User: The target is a thiol-disulfide oxidoreductase from Alphaproteobacteria.

Target sequence: MTHEIQVLYNARCPVCRAEIAHYAGYVDAHGLPVIFQDLNAGGLEHWGISADQAARRLHVRQNDRVLSGVDAFAALWAALPRYRWAARIVALPGLRQVASLIYERVLAPRLYARHLAREAKRAAS

Starting nanobody, numbered sequentially along the chain: QLQLVESGGGLVQAGGSMRLSCAASRNIYNFYMGWHRQAPGKQRELVAKIGGEIIDYADSVKGRFTISRDNTKNTVYLQMNSLKVEDTAVYYCAAENKIGNLEYWGQGTQVTVSS

The predicted pose of the binder on its target:
């Protein structure tokens, strides 16, 4: 059994899409067991979360478990040899809490607010 | 570049079974692999898809068809049981990686189910 990792990302978020596209290029070049899924393309029933929940932060599914936020990034980085050190660093208890605080209090809400603004503009069209 | 070659199609009587194979020219870990079919005069439709731990089937084939893959052989299979005349179509293997803007198709293999 391969230890494939599924990454759920927001293709309508330009920052998120650009970052994930970088990882996808690396994954493709090295044949790594990482597959990416756009939350906007449907299929969320397999994740057990709503489109709104998926838009709030990064999610990763590994070994029938869904991880989110910093834990999702750590799982992704651990699967990429070039980024494995980042996964180890963020797994340290003090650094994990700081990274999680920044992500959950600053980065994720700002990206989510931009997401909501983009979706409101799309609905008004 | 990813090359996909289908095999295993042919003529089968209704109620019979058939196994399609799709051999890939490299590993398929980062792709959603799928089988599509196109019957005469109809649009191509998704039959089955496999990627990560997720397997999806069209309602018309649930319980009769099984998609599987063998990553060591870079091969995807479609086991078709309890075949019906309506299953007659050209079956295509596809590989998709949307974030990488990659989509690959095989040439197709004819499946004909006779009554």
């Amino acid at each position: 059994m391969t230890h494939e990792i599924q990454v759920l990302y927001n293709a309508r978020c330009p920052v998120c899409r650009a970052e994930i596209a970088h990882y996808a290029g690396y994954v493709d070049a090295h044949g790594l067991p990482v597959i990416f899924q756009d939350l906007n393309a449907g299929g969320l029933e397999h994740w057990g979360i709503s489109a709104d929940q998926a838009a709030r932060r990064l999610h990763v599914r590994q070994n029938d478990r869904v991880l989110s936020g910093v834990d999702a990034f750590a799982a992704l980085w651990a699967a990429l040899p070039r980024y494995r050190w980042a996964a180890r660093i963020v797994a340290l208890p003090g650094l994990r809490q700081v990274a999680s605080l920044i992500y959950e209090r600053v980065l994720a809400p700002r990206l989510y607010a931009r997401h909501l603004a983009r979706e409101a503009k799309r609905a008004a069209s | 570049q990813l090359q996909l070659v289908e095999s295993g199609g042919g003529l089968v009587q209704a109620g019979g079974s058939m196994r399609l194979s799709c051999a890939a020219s490299r590993n398929i870990y980062n792709f959603y692999m799928g089988w599509h079919r196109q019957a005469p005069g109809k649009q191509r439709e998704l039959v089955a898809k496999i990627g990560g731990e997720i397997i999806d089937y069209a309602d018309s084939v649930k319980g009769r068809f099984t998609i599987s893959r063998d990553n060591t052989k870079n091969t995807v299979y479609l086991q078709m049981n309890s075949l019906k005349v309506e299953d007659t179509a050209v079956y295509y293997c596809a590989a998709e990686n949307k974030i990488g803007n990659l989509e690959y198709w095989g040439q197709g293999t004819q499946v004909t189910v006779s009554s």

Advisor: All structures and binding outcomes here are computational estimates, and none has been measured.

User: What happens on changing the binder's glycine 52 to asparagine?

Advisor: The predicted effect is strongly negative, so the starting design remains the parent, the one that further edits build on. Gly52, in CDR2, only grazes the target's Gln6 and Ile35. The variant cannot be placed reliably on the target, perhaps because this arrangement of the loop leaves little room for a side chain.

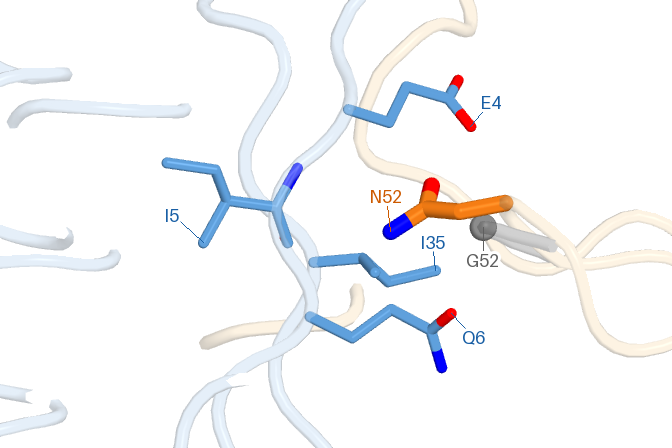
Glycine 52 to asparagine, laid onto the parent's pose, with the old residue gray, the new one orange and target Glu4, Ile5, Gln6 and Ile35 blue. Only one of the repeated predictions is pictured each time, with dashes for its possible hydrogen bonds; the text follows the consensus of the predictions, so the two can differ.

User: What about arginine 26 to valine?

Advisor: This design is a far poorer predicted binder and is set aside. Arg26, in CDR1, forms a salt bridge with the target's Asp28. A short, uncharged valine cannot do that, which may be why no dependable binding mode emerges.

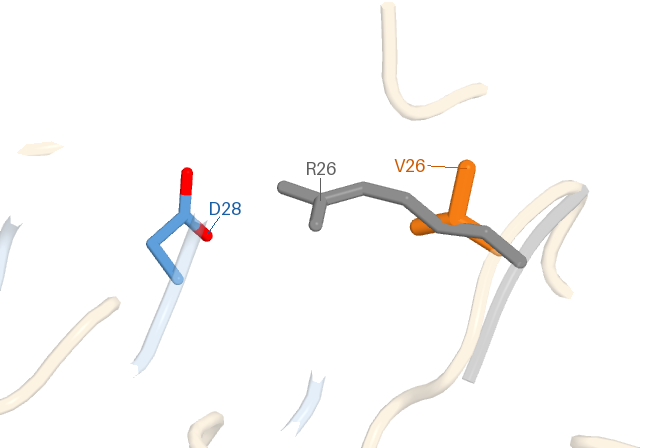
Arginine 26 to valine, laid onto the parent's pose beside target Asp28.

User: And tyrosine 29 to arginine?

Advisor: The edit is predicted to be neutral, and the parent stays. Tyr29, in CDR1, rests against the target's Pro33. Arginine keeps that contact and adds a hydrogen bond to the target backbone at Gly31, plausibly a fair exchange for the aromatic ring.

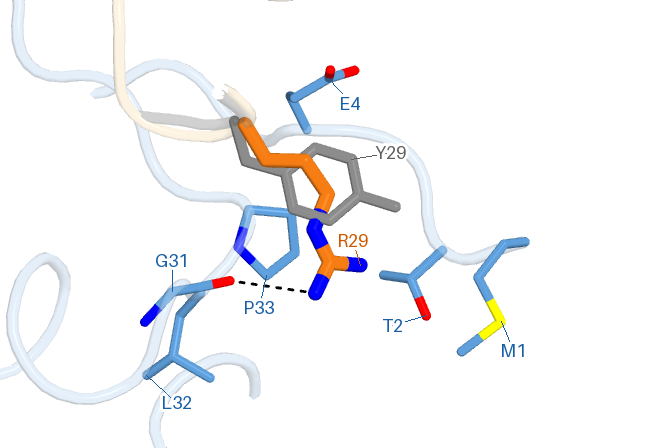
Tyrosine 29 to arginine, near target Glu4, Gly31, Leu32 and Pro33.

User: How does glutamate 53 to tyrosine fare together with isoleucine 99 to tryptophan?

Advisor: The pair is predicted to be strongly deleterious and is dropped. In the parent, Glu53 of CDR2 forms a salt bridge with target Arg61, while Ile99 of CDR3 nestles among target Tyr9, Arg17, Ile20, Ala21, Ala24 and Phe36. Tryptophan may be too bulky there, but the modelled complex is uncertain and neither edit can be blamed alone.

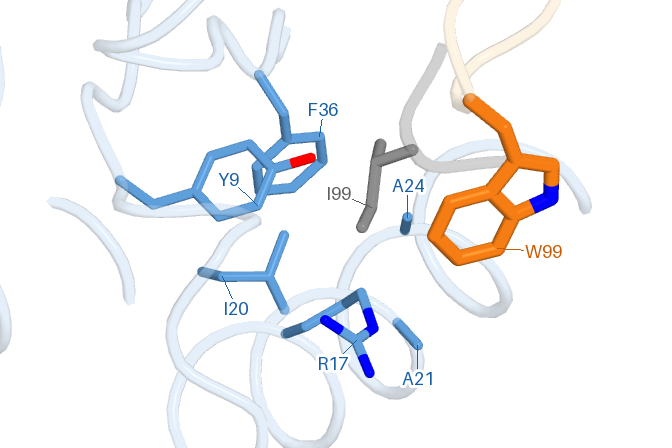
Isoleucine 99 to tryptophan, among target Tyr9, Arg17, Ile20, Ala21, Ala24 and Phe36.

User: What does isoleucine 99 to phenylalanine do by itself?

Advisor: It has a large negative predicted effect, so Ile99 stays. The variant finds no clear position on the target. Phenylalanine is also hydrophobic, which suggests that the patch around target Ala21, Ala24 and Phe36 selects for shape too, suiting a branched chain over a flat ring.

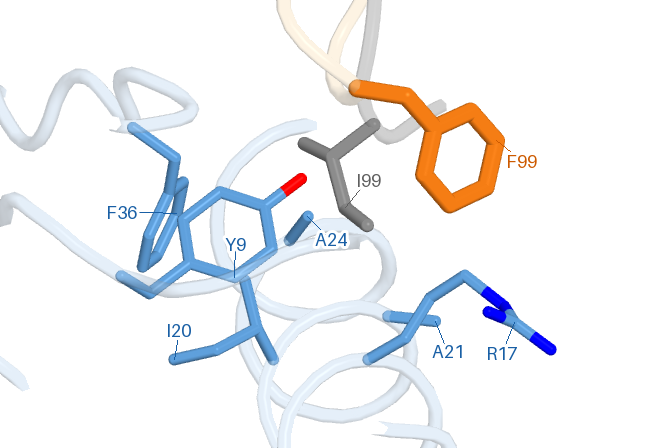
Isoleucine 99 to phenylalanine, with target Tyr9, Ala21, Ala24 and Phe36.

User: What about arginine 26 to lysine?

Advisor: The result is a much poorer predicted binder, and Arg26 is retained. Although lysine keeps the positive charge, the design has no trustworthy placement. The salt bridge to target Asp28 may depend on arginine's longer reach or its forked guanidinium group.

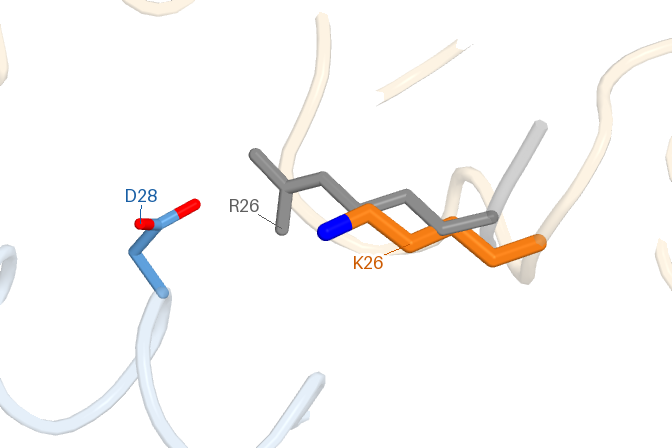
Arginine 26 to lysine, beside target Asp28.

User: Suppose glycine 51 to phenylalanine is combined with glutamate 53 to tyrosine?

Advisor: The predicted effect is positive, and this design becomes the parent. In CDR2, Gly51 hardly reaches target Ile35, whereas Phe51 lies across the target strand at Ile35, Phe36 and Gln37. Tyr53 gives up the salt bridge to target Arg61, removes a negative charge near target Asp64, and leans on target Gln6 and His46.

The whole binder shifts as well. Its Asn27 meets target Gly31, its Tyr29 reaches target Leu32, and its Asn30 hydrogen-bonds to the backbone of target Val34. Binder Asn30, Tyr32 and Ile99 lose their packing against target Val27, Ile35 and Tyr9, respectively. Covering the strand plausibly helps, but the credit belongs to the pair.

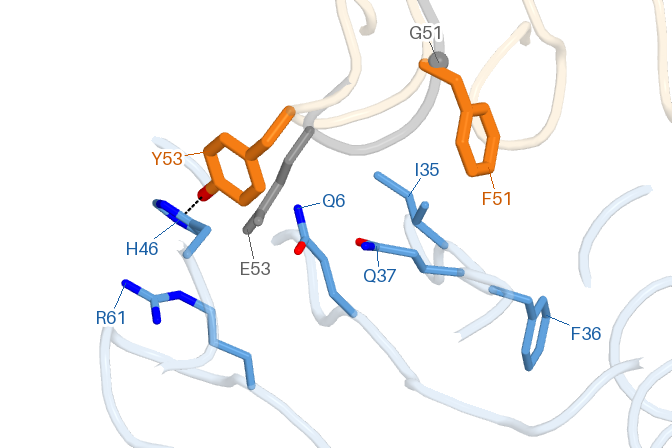
Glycine 51 to phenylalanine and glutamate 53 to tyrosine, with the old binder laid onto the new pose, near target Gln6, Ile35, Phe36, Gln37, His46 and Arg61.

User: What comes of tyrosine 29 to valine with isoleucine 99 to lysine?

Advisor: Together they are predicted to be highly deleterious, so neither is kept. The parent's Tyr29 covers target Glu4, Leu32, Pro33 and Ile35, and its Ile99 touches target Ala21 and Ala24. The variant's contacts cannot be read reliably. Shrinking the first side chain and putting a charge against nonpolar alanines could each contribute.

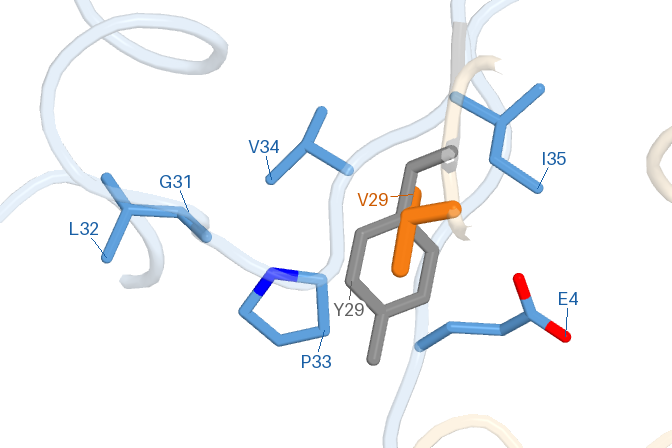
Tyrosine 29 to valine, near target Glu4, Leu32, Pro33 and Ile35.

User: And tyrosine 29 to isoleucine alone?

Advisor: That gives a poorer predicted binder, and the parent stands. Ile29 still touches target Glu4, Pro33 and Ile35 but loses Leu32. It seems too short to span the stretch that tyrosine covers.

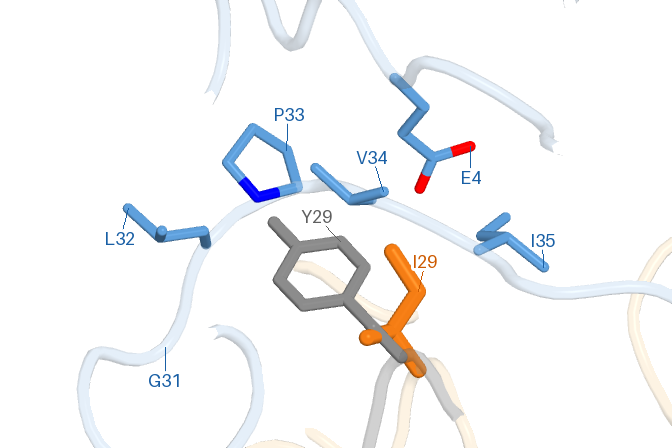
Tyrosine 29 to isoleucine, with target Glu4, Leu32, Pro33 and Ile35.

User: How about isoleucine 99 to valine?

Advisor: The predicted effect is sharply negative, and the edit is discarded. Ile99 sits against Ala21 and Ala24 on a target helix, and with valine no convincing complex is modelled. Valine may fall short of the helix, though these contacts hardly explain so large a penalty for one carbon.

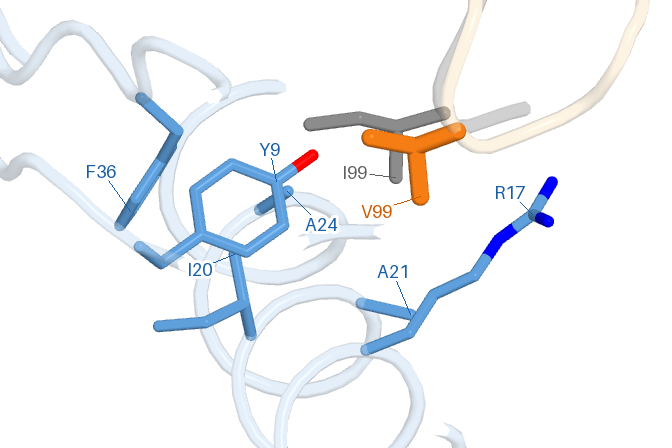
Isoleucine 99 to valine, near target Ile20, Ala21, Ala24 and Phe36.

User: What does glycine 52 to asparagine do on the current parent?

Advisor: Here it is predicted to be beneficial, and it is carried forward. Gly52 has no consistent contact, while Asn52 hydrogen-bonds to target Gln6 and Gln37 and rests against Ile35. The binder's Tyr53 also gains a hydrogen bond to target Gln6. The same edit is strongly deleterious in the predictions for the starting design, so the shifted pose with Phe51 and Tyr53 probably gives the amide room and partners.

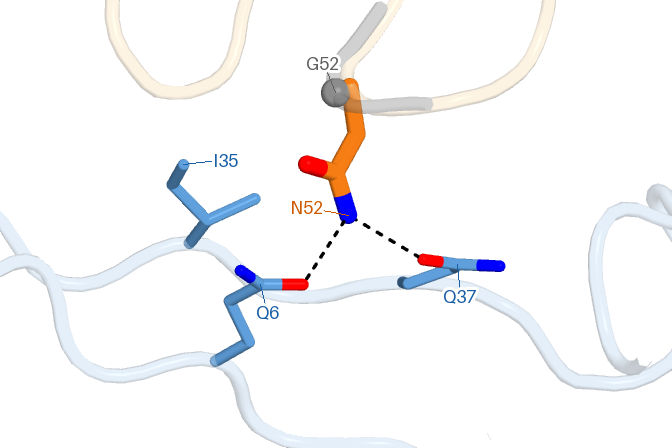
Glycine 52 to asparagine, among target Gln6, Ile35 and Gln37.

User: And glycine 100 to phenylalanine?

Advisor: This design is a better predicted binder and takes over as parent. Gly100, in CDR3, makes no lasting contact, but Phe100 lies against target Ala21, Ala24 and Gly25. Such small residues likely leave a flat helix face that an aromatic ring can cover.

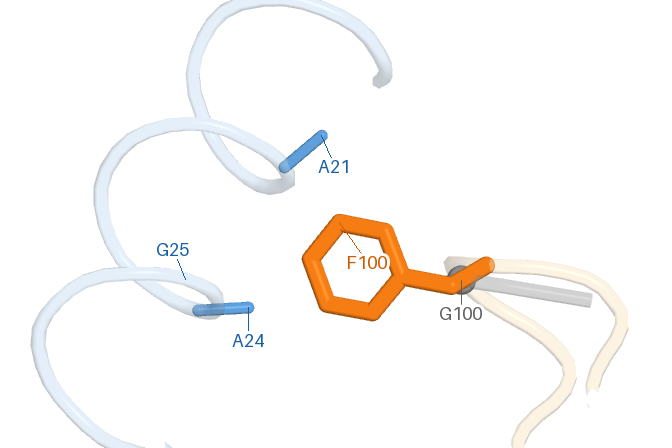
Glycine 100 to phenylalanine, beside target Ala21, Ala24 and Gly25.

User: What about tyrosine 29 to arginine plus tyrosine 53 to glutamate?

Advisor: The combination is predicted to be neutral, so both tyrosines stay. Arg29 forms a salt bridge with target Glu4, hydrogen-bonds to the backbone of target Leu32 and still touches Pro33 and Ile35. Glu53 loses target Gln6, keeps His46 and pairs with Arg61.

Elsewhere, binder Ile54 meets target Gly43 and binder Lys98 gains a backbone hydrogen bond to target Arg17, while framework Asn71 loses its bond to target Glu4. Gains and losses appear to cancel.

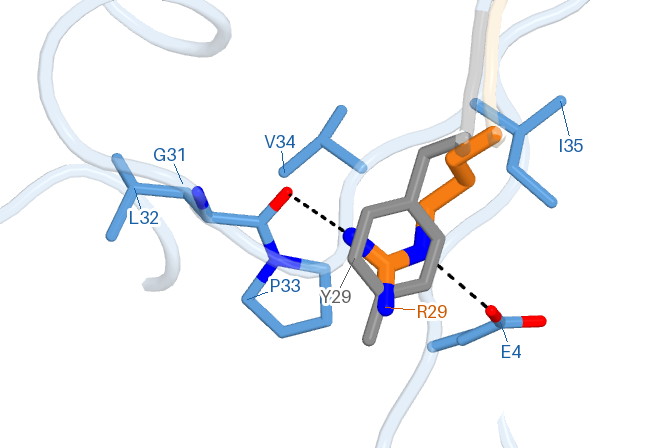
Tyrosine 29 to arginine, with target Glu4, Leu32, Pro33 and Ile35.

User: How does asparagine 27 to serine fare?

Advisor: Predicted binding is essentially unchanged, and the parent is kept. Either residue at this CDR1 position only brushes target Asp28 and Gly31, so there is probably little to gain or lose.

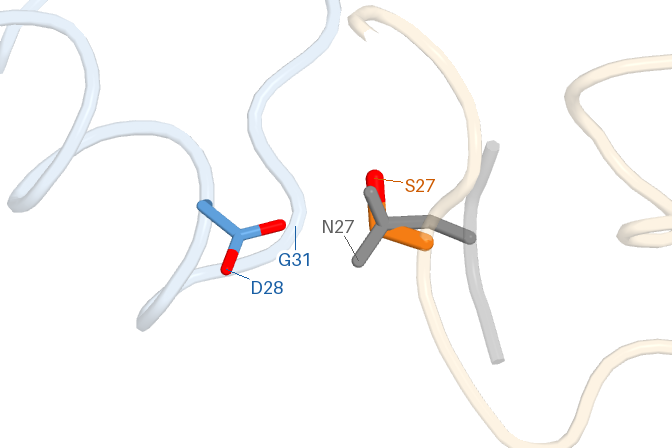
Asparagine 27 to serine, near target Asp28 and Gly31.

User: And asparagine 30 to leucine with tyrosine 53 to leucine?

Advisor: This is a far poorer predicted binder and goes no further. Asn30, in CDR1, hydrogen-bonds to the target backbone at Val34 and Phe36, while binder Tyr53 bonds to target Gln6 and touches His46. Leucine side chains cannot make those bonds, which may explain why the variant has no well-defined placement, although the two edits cannot be separated.

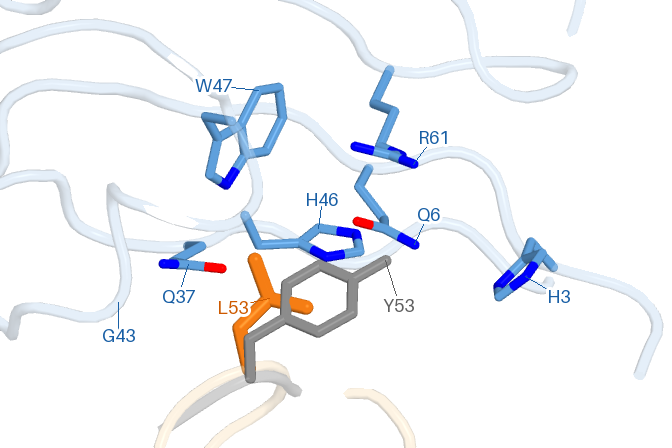
Tyrosine 53 to leucine, laid onto the parent's pose near target Gln6, His46 and Arg61.

User: What happens with phenylalanine 51 to tyrosine?

Advisor: The predicted effect is negative, so Phe51 stays. Tyr51 still lies on target Ile35 and Phe36 and adds a hydrogen bond to the latter's backbone, but loses contact with target Gln37. The new bond may not repay the lost packing and the cost of taking a hydroxyl out of water.

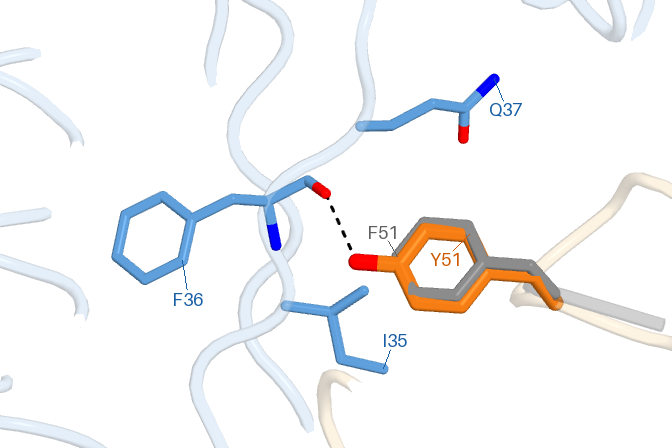
Phenylalanine 51 to tyrosine, beside target Ile35, Phe36 and Gln37.

User: What about tyrosine 29 to asparagine with isoleucine 99 to arginine?

Advisor: These edits are predicted to be severely deleterious, leaving the parent in place. They remove the ring spanning target Glu4, Leu32, Pro33 and Ile35, and put a charge where Ile99 meets target Ala21, Ala24 and Phe36. Either could matter, and the modelled complex is too uncertain to say which.

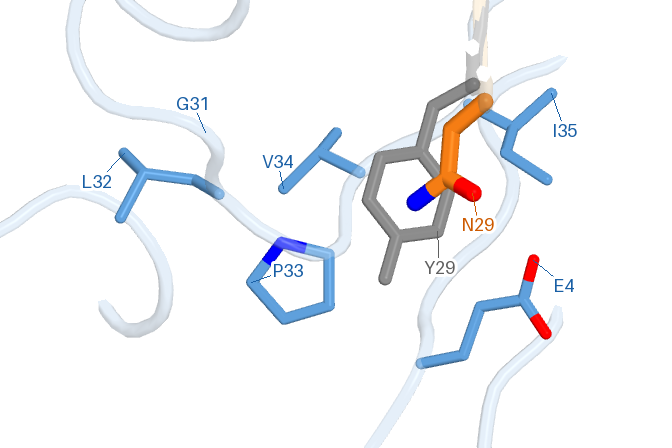
Tyrosine 29 to asparagine, near target Glu4, Leu32, Pro33 and Ile35.

User: And tyrosine 29 to arginine with lysine 98 to glutamate?

Advisor: The design is a poorer predicted binder and is not adopted. Arg29 again pairs with target Glu4, bonds to the Leu32 backbone and touches Pro33 and Ile35. In CDR3, Lys98 has no stable contact, whereas Glu98 makes a backbone hydrogen bond to target Arg17 but sits near the negative charge of target Asp38. Binder Tyr53 also loses its packing against target Gln6, and binder Asn71 its bond to target Glu4. Charge repulsion is a plausible cause, but no design isolates it.

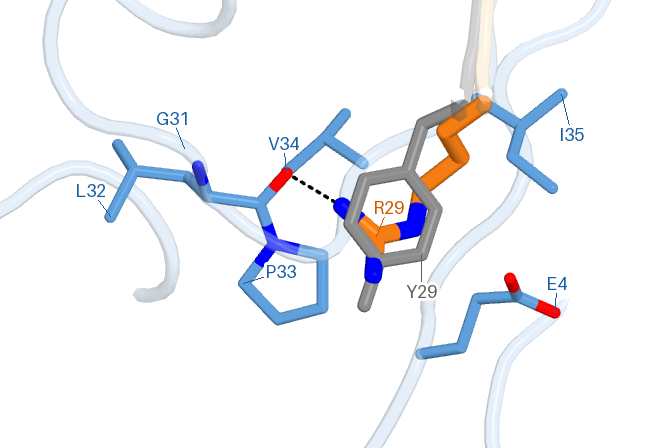
Tyrosine 29 to arginine, beside target Glu4 and Gly31 through Ile35.

User: What does tyrosine 53 to histidine do?

Advisor: It is predicted to be neutral, and Tyr53 is kept. His53 lets go of target Gln6 but stays against target His46 and hydrogen-bonds to it. One polar ring seems able to replace another here.

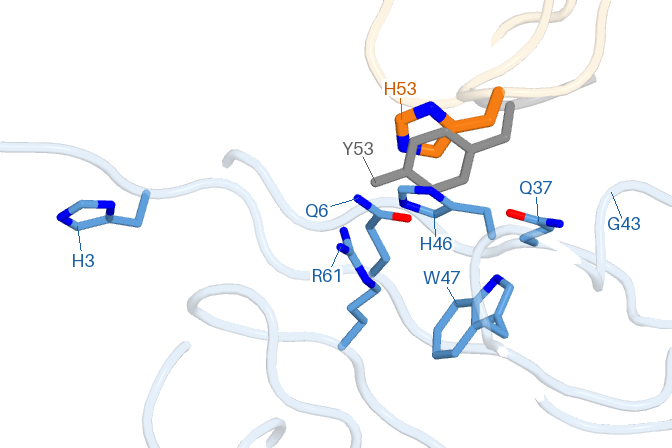
Tyrosine 53 to histidine, near target Gln6, His46 and Arg61.

User: Which design is best overall?

Advisor: The current parent, a far better predicted binder than the start, with an interface modelled with confidence. It carries glycine 51 to phenylalanine, glycine 52 to asparagine, glutamate 53 to tyrosine and glycine 100 to phenylalanine.

Its sequence: QLQLVESGGGLVQAGGSMRLSCAASRNIYNFYMGWHRQAPGKQRELVAKIFNYIIDYADSVKGRFTISRDNTKNTVYLQMNSLKVEDTAVYYCAAENKIFNLEYWGQGTQVTVSS

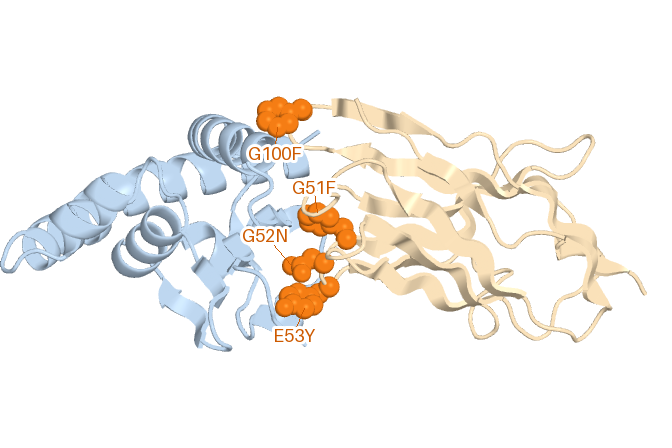
The whole final complex, with the target pale blue, the binder pale orange and side chains that differ from the start as orange spheres.

User: So what does this target want from a binder?

Advisor: The predictions favor covering the target strand from Val34 to Gln37 with both packing and hydrogen bonds. On the binder, that means a nonpolar ring at 51 and asparagines at 30 and 52, though Asn52 helps only in the design that already has Phe51 and Tyr53. Binder Ile54 adds packing around target Gln37, Ala41 and Gly42, and framework Asn71 bonds to target Glu4.

Along the target helix, they favor binder Ile99 and Phe100 against Ala21 and Ala24, and binder Arg26 paired with Asp28. Binder position 29 suits a long side chain, either tyrosine or, in some settings, arginine. Position 53 accepts tyrosine or histidine, and glutamate alongside Arg29, while position 27 tolerates serine.

The predictions argue against valine or lysine at 26, valine or phenylalanine at 99, isoleucine at 29 and tyrosine at 51, conservative as several of those look. Tryptophan or a positive charge at 99, valine or asparagine at 29, glutamate at 98 and leucines at 30 and 53 are also disfavored, though only on the evidence of paired edits.